# A helical minibinder against dihydrofolate reductase

Target, dihydrofolate reductase from Bacillales: MISMISAHDLNRVIGKDGEMPWHLPDDLKYFQKVTSGHSILMGRKTFESMNGPLKNRKNIVLTRDENWHHEGAIVVKTLDEGLRILNESDEGFVIGGGEIYKMAIDRADRLYITLIHDKFEGDTYFPSYTEDEWKVSSKVKGIRDEKNPYDFEYIVYDRI

Starting binder: DKKREFYAEIAKKIIEEAKKNGKDISIDEFMDRFEAAASKTPISDKDTRIRYRILFFSYLYYFN

The site centred on target M20, L28, F31 and M50, a hydrophobic patch bordered by charged residues such as target E19, K29, R57 and K147. The binder's third helix lay along the patch, its second met the target helix carrying P25 and K29, and its first reached target E19. Below, residues belong to the binder unless identified as the target's.

All structures and binding outcomes here came from computational prediction, with nothing measured. Each step mutated the running best, initially the starting binder.

## The second and third helices

Step 1 combined I27D, D32A and Y52Q. I27 had rested against target L28 and K29, and D32 had formed a salt bridge with target K147. Y52 had nestled among target M20 and W22 through P25, hydrogen bonding to the target L24 backbone. The variant ranked worse and could not be placed reliably. Losing the well-surrounded ring was a plausible cause, though all three mutations altered interface residues.

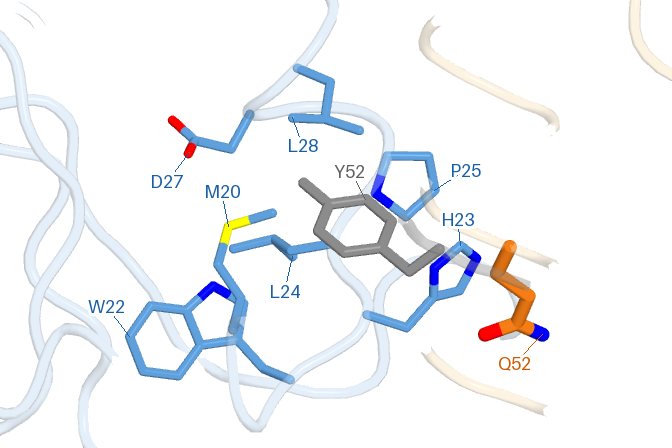
Y52Q beside target M20 and W22 through P25, with the old side chain gray, the new one orange and target residues blue. The close-ups each come from a single predicted structure, whose polar contacts are dashed; a bond that most other predictions lack is treated as absent in the text.

Step 2 made M31Y, R49K and R53V. M31 had touched target P25, R49 had lain against target M20 and P21, and R53 had hydrogen bonded to the target S49 backbone. Predicted affinity decreased, and the binding mode was uncertain. Valine's side chain cannot donate a hydrogen bond, which may have contributed.

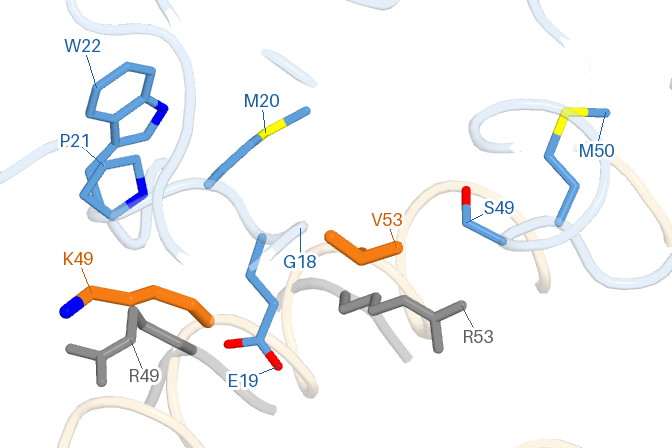
R49K and R53V near target E19, M20, P21 and S49.

## The binder's C-terminus and the patch around target P25

Step 3 introduced S44T, Y61I and N64D. Loop residue S44 had no lasting target contact, while Y61, late in the third helix, had covered target N51, G52 and P53. Terminal N64 had contacted target Q32, S36, N56 and R57. This design ranked better and became the running best.

D64 formed a salt bridge with target R57 and hydrogen bonds with target Q32 and S36, and I61 met target M50 and G52. L60 gained a backbone hydrogen bond with target K55, while S58 lost its bond to target N51. Pairing a carboxylate with arginine probably helped, although no mutation was tested alone.

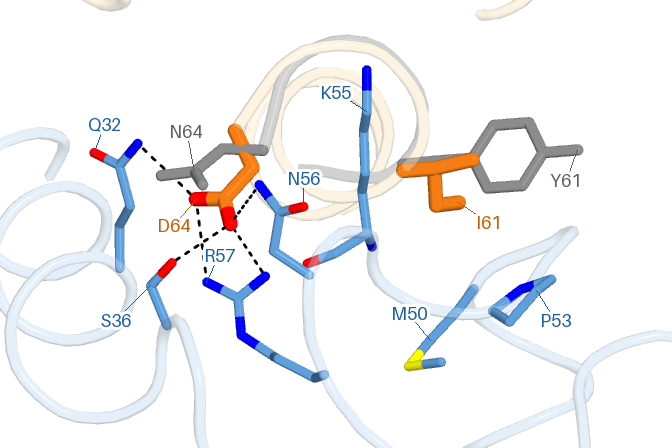
N64D and Y61I with target Q32, S36, M50 and R57.

Step 4 tried M31F, T48K and I50V. M31 had contacted target P25, T48 had met target H23, and I50 had grazed target E19. Predicted affinity increased greatly, and all three mutations joined the running best. Binder F31 spanned target H23, P25 and L28, whereas K48 had no stable partner and V50 remained peripheral. I61 lost contact with target M50. The ring's broader packing seemed the likeliest benefit, but its share could not be separated.

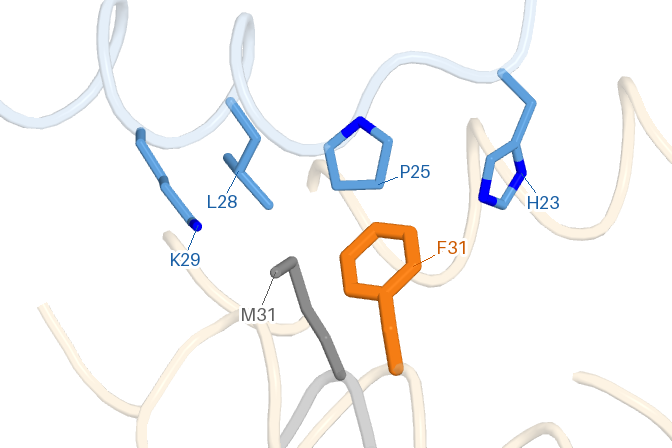
M31F beside target H23, P25 and L28.

## The hydrophobic centre and its flanks

Step 5 brought I27T, R53G and I61F. I27 had leaned on target L28 and K29, R53 had bonded to target E19 and S49, and I61 had touched target G52 and L54. The design ranked far worse. T27 and G53 made only glancing contacts, and F61 lay against target N51 instead. Lost packing, a lost salt bridge and glycine's weak helix propensity could each have mattered.

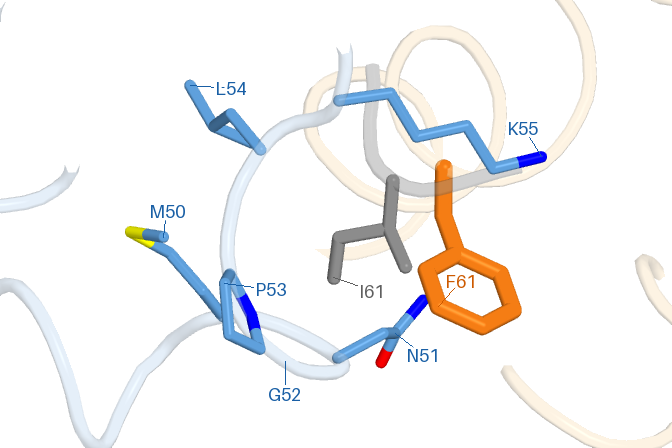
I61F near target N51, G52 and L54.

In step 6, Y7R and I43P changed residues without persistent target contacts, while I27L changed the neighbour of target L28 and K29. Predicted affinity decreased sharply, with no dependable pose. Contacts offered no explanation, though the first-helix and loop mutations might have disturbed the binder's fold.

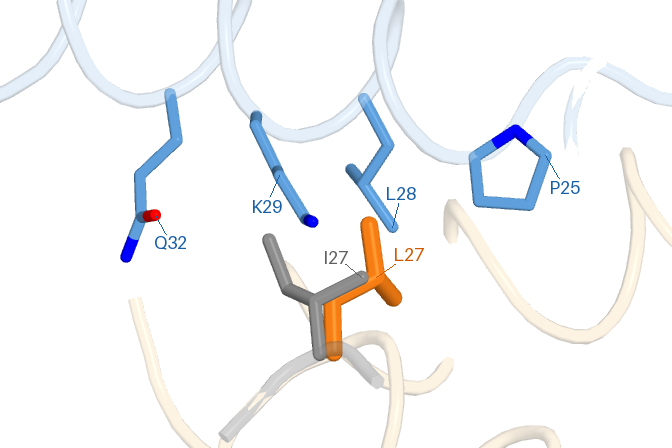
I27L laid onto the earlier design's pose, near target L28 and K29.

Step 7 combined R4Y, V50K and F56W. R4 had formed a salt bridge with target E19, which V50 skimmed, and F56 had sat among target M20, L28 and F31. The result ranked far worse. Y4 hydrogen bonded to target N51, K50 stayed marginal, and W56 exchanged target F31 for target D27. The bulkier indole may have fitted poorly, compounding the lost charge pair.

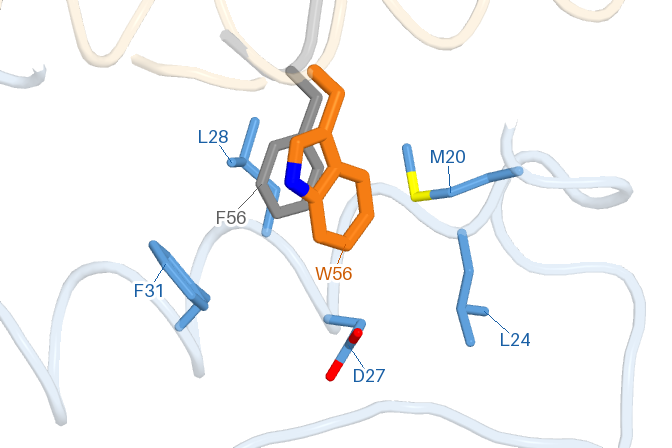
F56W among target M20, D27, L28 and F31.

Step 8 made I27L, Y62E and F63L. I27 had contacted target L28 and K29, and both aromatics had brushed target K55. A large decrease in predicted affinity followed. Both leucines kept their predecessors' partners, and the E62 backbone bonded to target K55. However, binder F31 lost target H23 and L60 lost target L28, suggesting that the interface had shifted unfavorably.

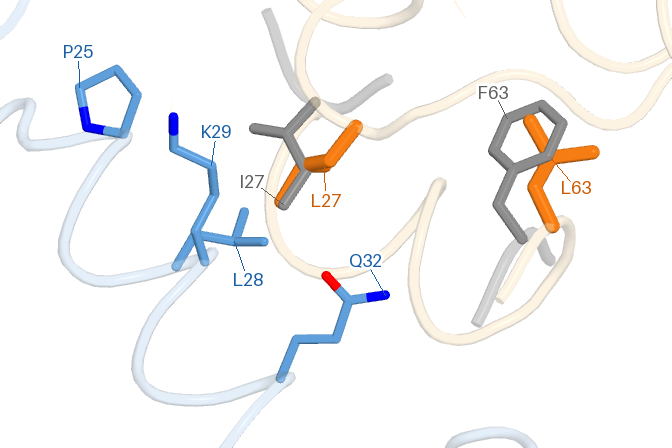
I27L and F63L with target L28, K29 and Q32.

Step 9 paired I27L and Y62E, at those same contacts, with R53P, replacing the arginine bonded to target E19 and S49. It ranked far worse than the running best. P53 touched target M20 instead, L27 retained only target K29, and binder F31 lost target H23 and P25. Proline lacks a backbone amide hydrogen, so it probably strained the third helix besides removing arginine's bonds.

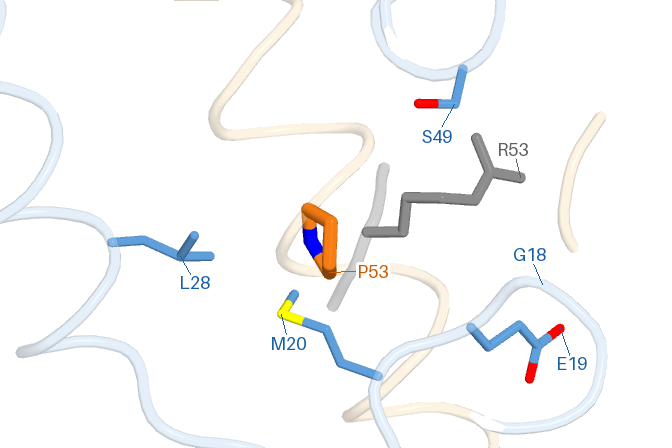
R53P near target E19, M20 and S49.

## Along the target loop from D17 to H23

Step 10 introduced R4G, F31Q and V50Q. R4 had paired with target E19, V50 had lightly touched it, and binder F31 had covered target H23, P25 and L28. Predicted affinity decreased. G4 had no lasting contact and Q50 stayed peripheral. Q31 kept target P25 and hydrogen bonded to target H23, but lost target L28. The new polar bond apparently could not repay the missing ring and R4 salt bridge.

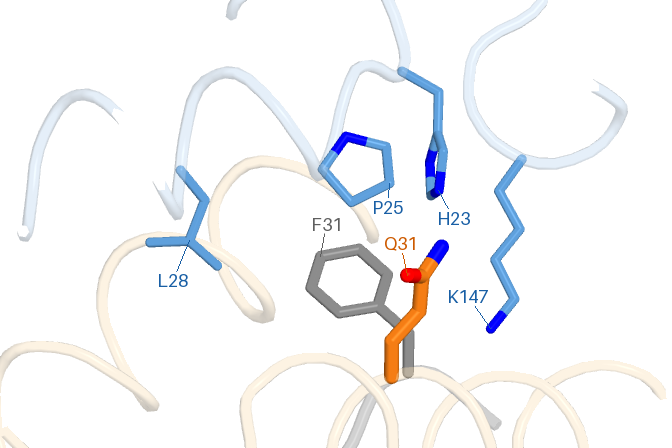
F31Q beside target H23, P25 and L28.

Step 11 tried R4N, F31D and I61E, replacing the partner of target E19, the ring over target P25 and the isoleucine against target G52 and L54. The variant ranked far worse. N4 disengaged, D31 bonded to target H23 and K147, and E61 met target N51 and K55. L60 lost its backbone bond to target K55. Carboxylates are costly to strip of water, which may have outweighed their new interactions.

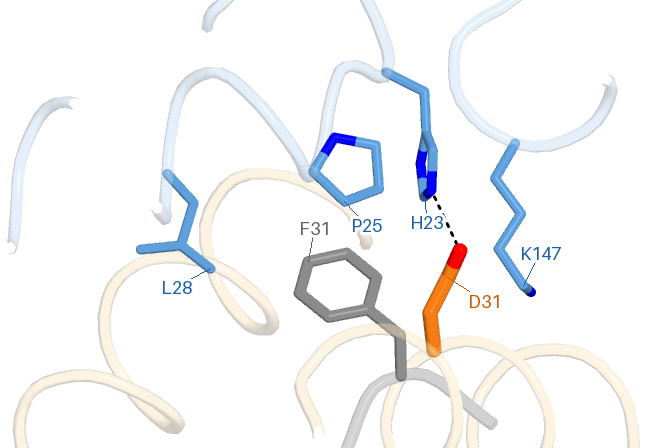
F31D with target H23, P25 and K147.

Step 12 combined R53N, F56I and F63N. R53 had linked target E19 and S49, F56 had occupied the hydrophobic centre, and F63 had grazed target K55. Predicted affinity decreased steeply, and no trustworthy complex emerged. The shorter side chains at 53 and 56 perhaps could not reach their former partners.

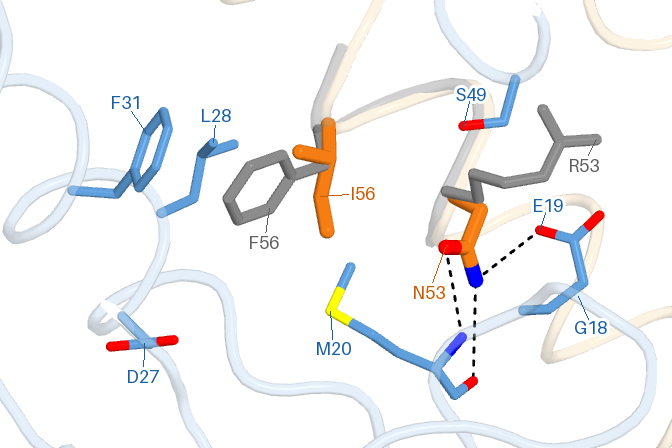
R53N and F56I near target E19, M20, L28, F31 and S49.

Step 13 made D32N, R49L and I61V. D32 had paired with target K147, R49 had stretched along target E19, M20 and P21, and I61 had met target G52 and L54. This design ranked far worse. N32 lost the salt bridge, L49 lay against target P21 and W22, and V61 kept only target G52. Several modest losses likely added up.

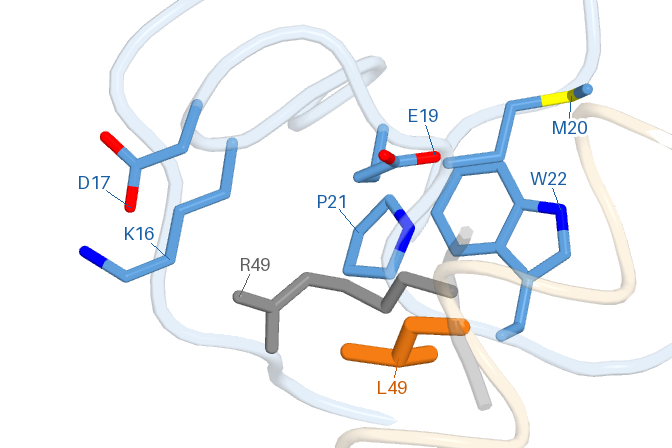
R49L beside target E19 through W22.

Step 14 brought R49E, V50K and F57V. R49 had lined target E19 through P21, V50 had skimmed target E19, and F57 had pressed against target M50. Predicted affinity decreased greatly, leaving the binder's placement unresolved. Glutamate may have been repelled by target D17 and E19, while valine offered less packing surface than phenylalanine.

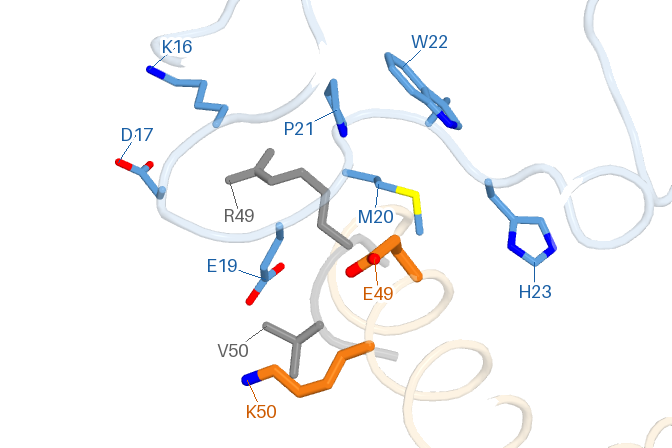
R49E and V50K near target D17, E19, M20 and P21.

## Around target L28, Q32 and M50

Step 15 introduced I27N, Y59S and L60Q. I27 had touched target L28 and K29, Y59 had brushed target L28 and Q32, and L60 had nestled among target L28, F31, Q32 and L54. The variant ranked far worse. N27 hydrogen bonded to target Q32, and S59 remained marginal. Q60 bonded to target R57 but lost target L28 and L54. Amides seemed poor substitutes for hydrocarbon beside these leucines.

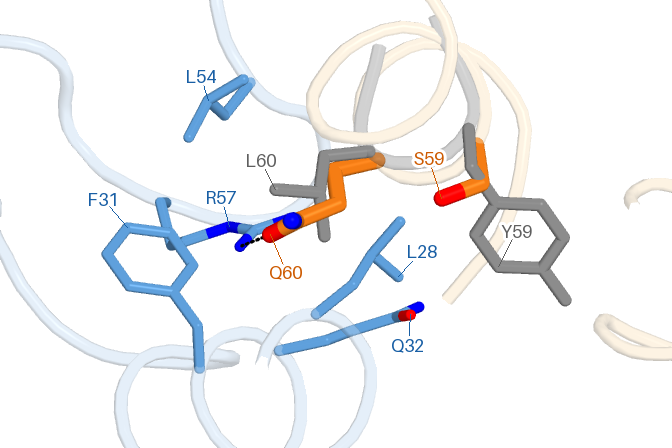
L60Q and Y59S with target L28, F31, Q32, L54 and R57.

Step 16 tried I27Q, D32V and F57Y, altering the partners of target L28 and K29, target K147 and target M50, respectively. Predicted affinity decreased by a wide margin. Q27 and Y57 preserved the old contacts, and Q27 added a hydrogen bond to target Q32. Salt bridges to target K147 and E19 disappeared, however, which might explain part of the loss.

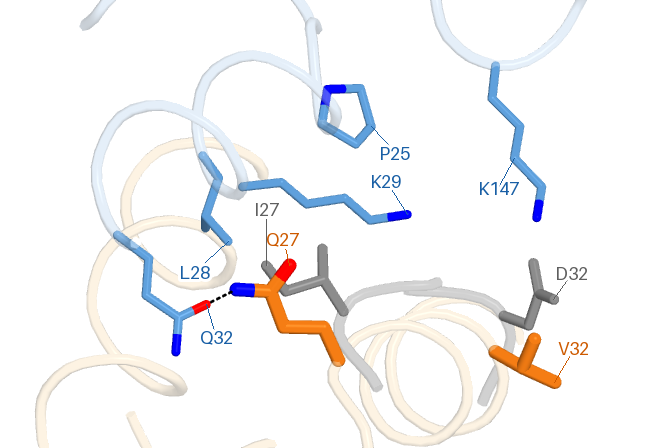
I27Q and D32V near target L28, K29, Q32 and K147.

Step 17 combined R4S, L55P and F57K. R4 had paired with target E19, L55 had just reached target L28, and F57 had rested on target M50. The design ranked far worse and had no reliable binding geometry. A mid-helix proline and a charge at a hydrophobic contact were both plausible causes, as was removing the arginine.

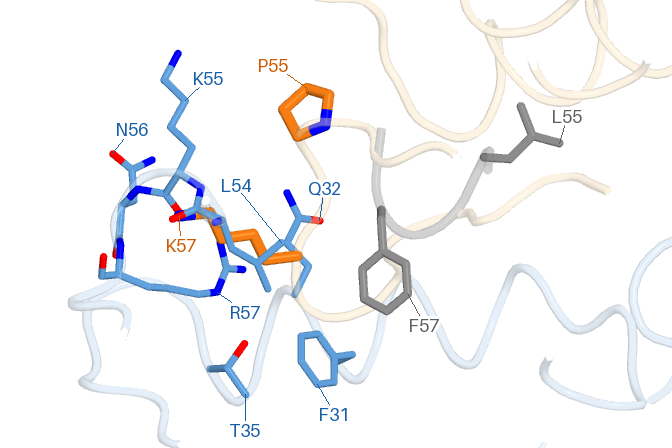
F57K and L55P laid onto the earlier design's pose, with target F31, Q32, L54 and R57.

Step 18 made D32T, R49A and F56Y. D32 had engaged target K147, R49 had followed target E19 through P21, and F56 had contacted target M20, L28 and F31. Predicted affinity decreased sharply, and the pose was uncertain. Burying a hydroxyl may have been costly, but the other two mutations also removed interacting groups.

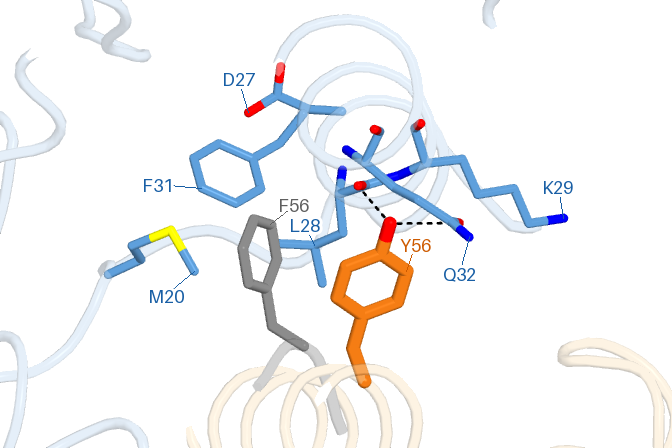
F56Y among target M20, D27, L28 and F31.

Step 19 introduced D32N, V50A and L60F. D32 had paired with target K147, V50 had grazed target E19, and L60 had fitted between target L28, F31, Q32 and L54. The variant ranked far worse and could not be positioned with confidence. A rigid ring possibly crowded leucine's niche, while asparagine removed the charge facing target K147.

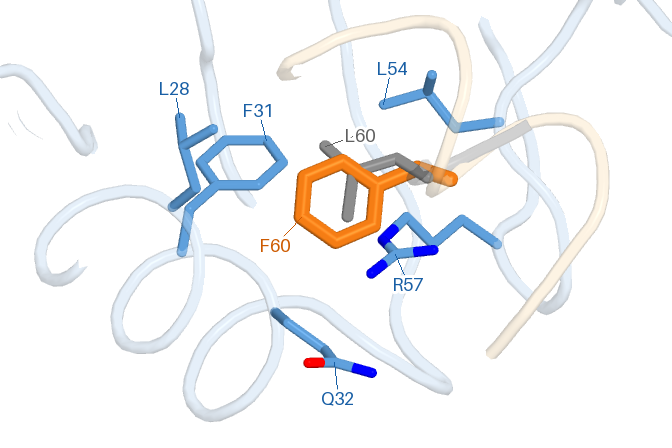
L60F among target L28, F31, Q32 and L54.

## The interface as a whole

The best design came from step 4. It carried M31F, S44T, T48K, I50V, Y61I and N64D, and ranked far better than the start.

Final binder: DKKREFYAEIAKKIIEEAKKNGKDISIDEFFDRFEAAASKTPITDKDKRVRYRILFFSYLIYFD

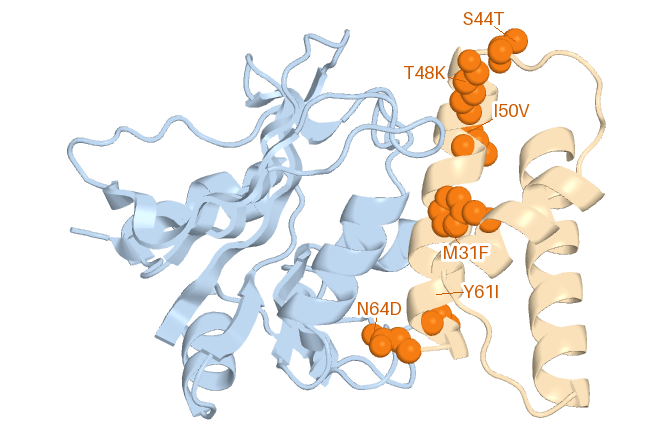
The final complex, with the target pale blue, the binder pale orange and side chains that differ from the start as orange spheres.

Because mutations came in groups, the preferences at single positions remained inferences. The predictions favored a largely hydrophobic face on the third helix: Y52 against target M20 and W22 through L24, F56 and L60 around target L28 and F31, F57 on target M50, and I61 by target G52 and L54. On the second helix, they favored isoleucine at 27 and phenylalanine at 31.

Around this core, the predictions favored complementary charges: R4 and R53 toward target E19, D32 toward target K147, and D64 toward target R57, with the long R49 side chain along target E19 through P21. Predicted affinity was lower in designs that put proline or glycine into the third helix, removed these charge pairs, resized F56 or L60, or traded hydrophobic packing for polar side chains, even when those made new hydrogen bonds.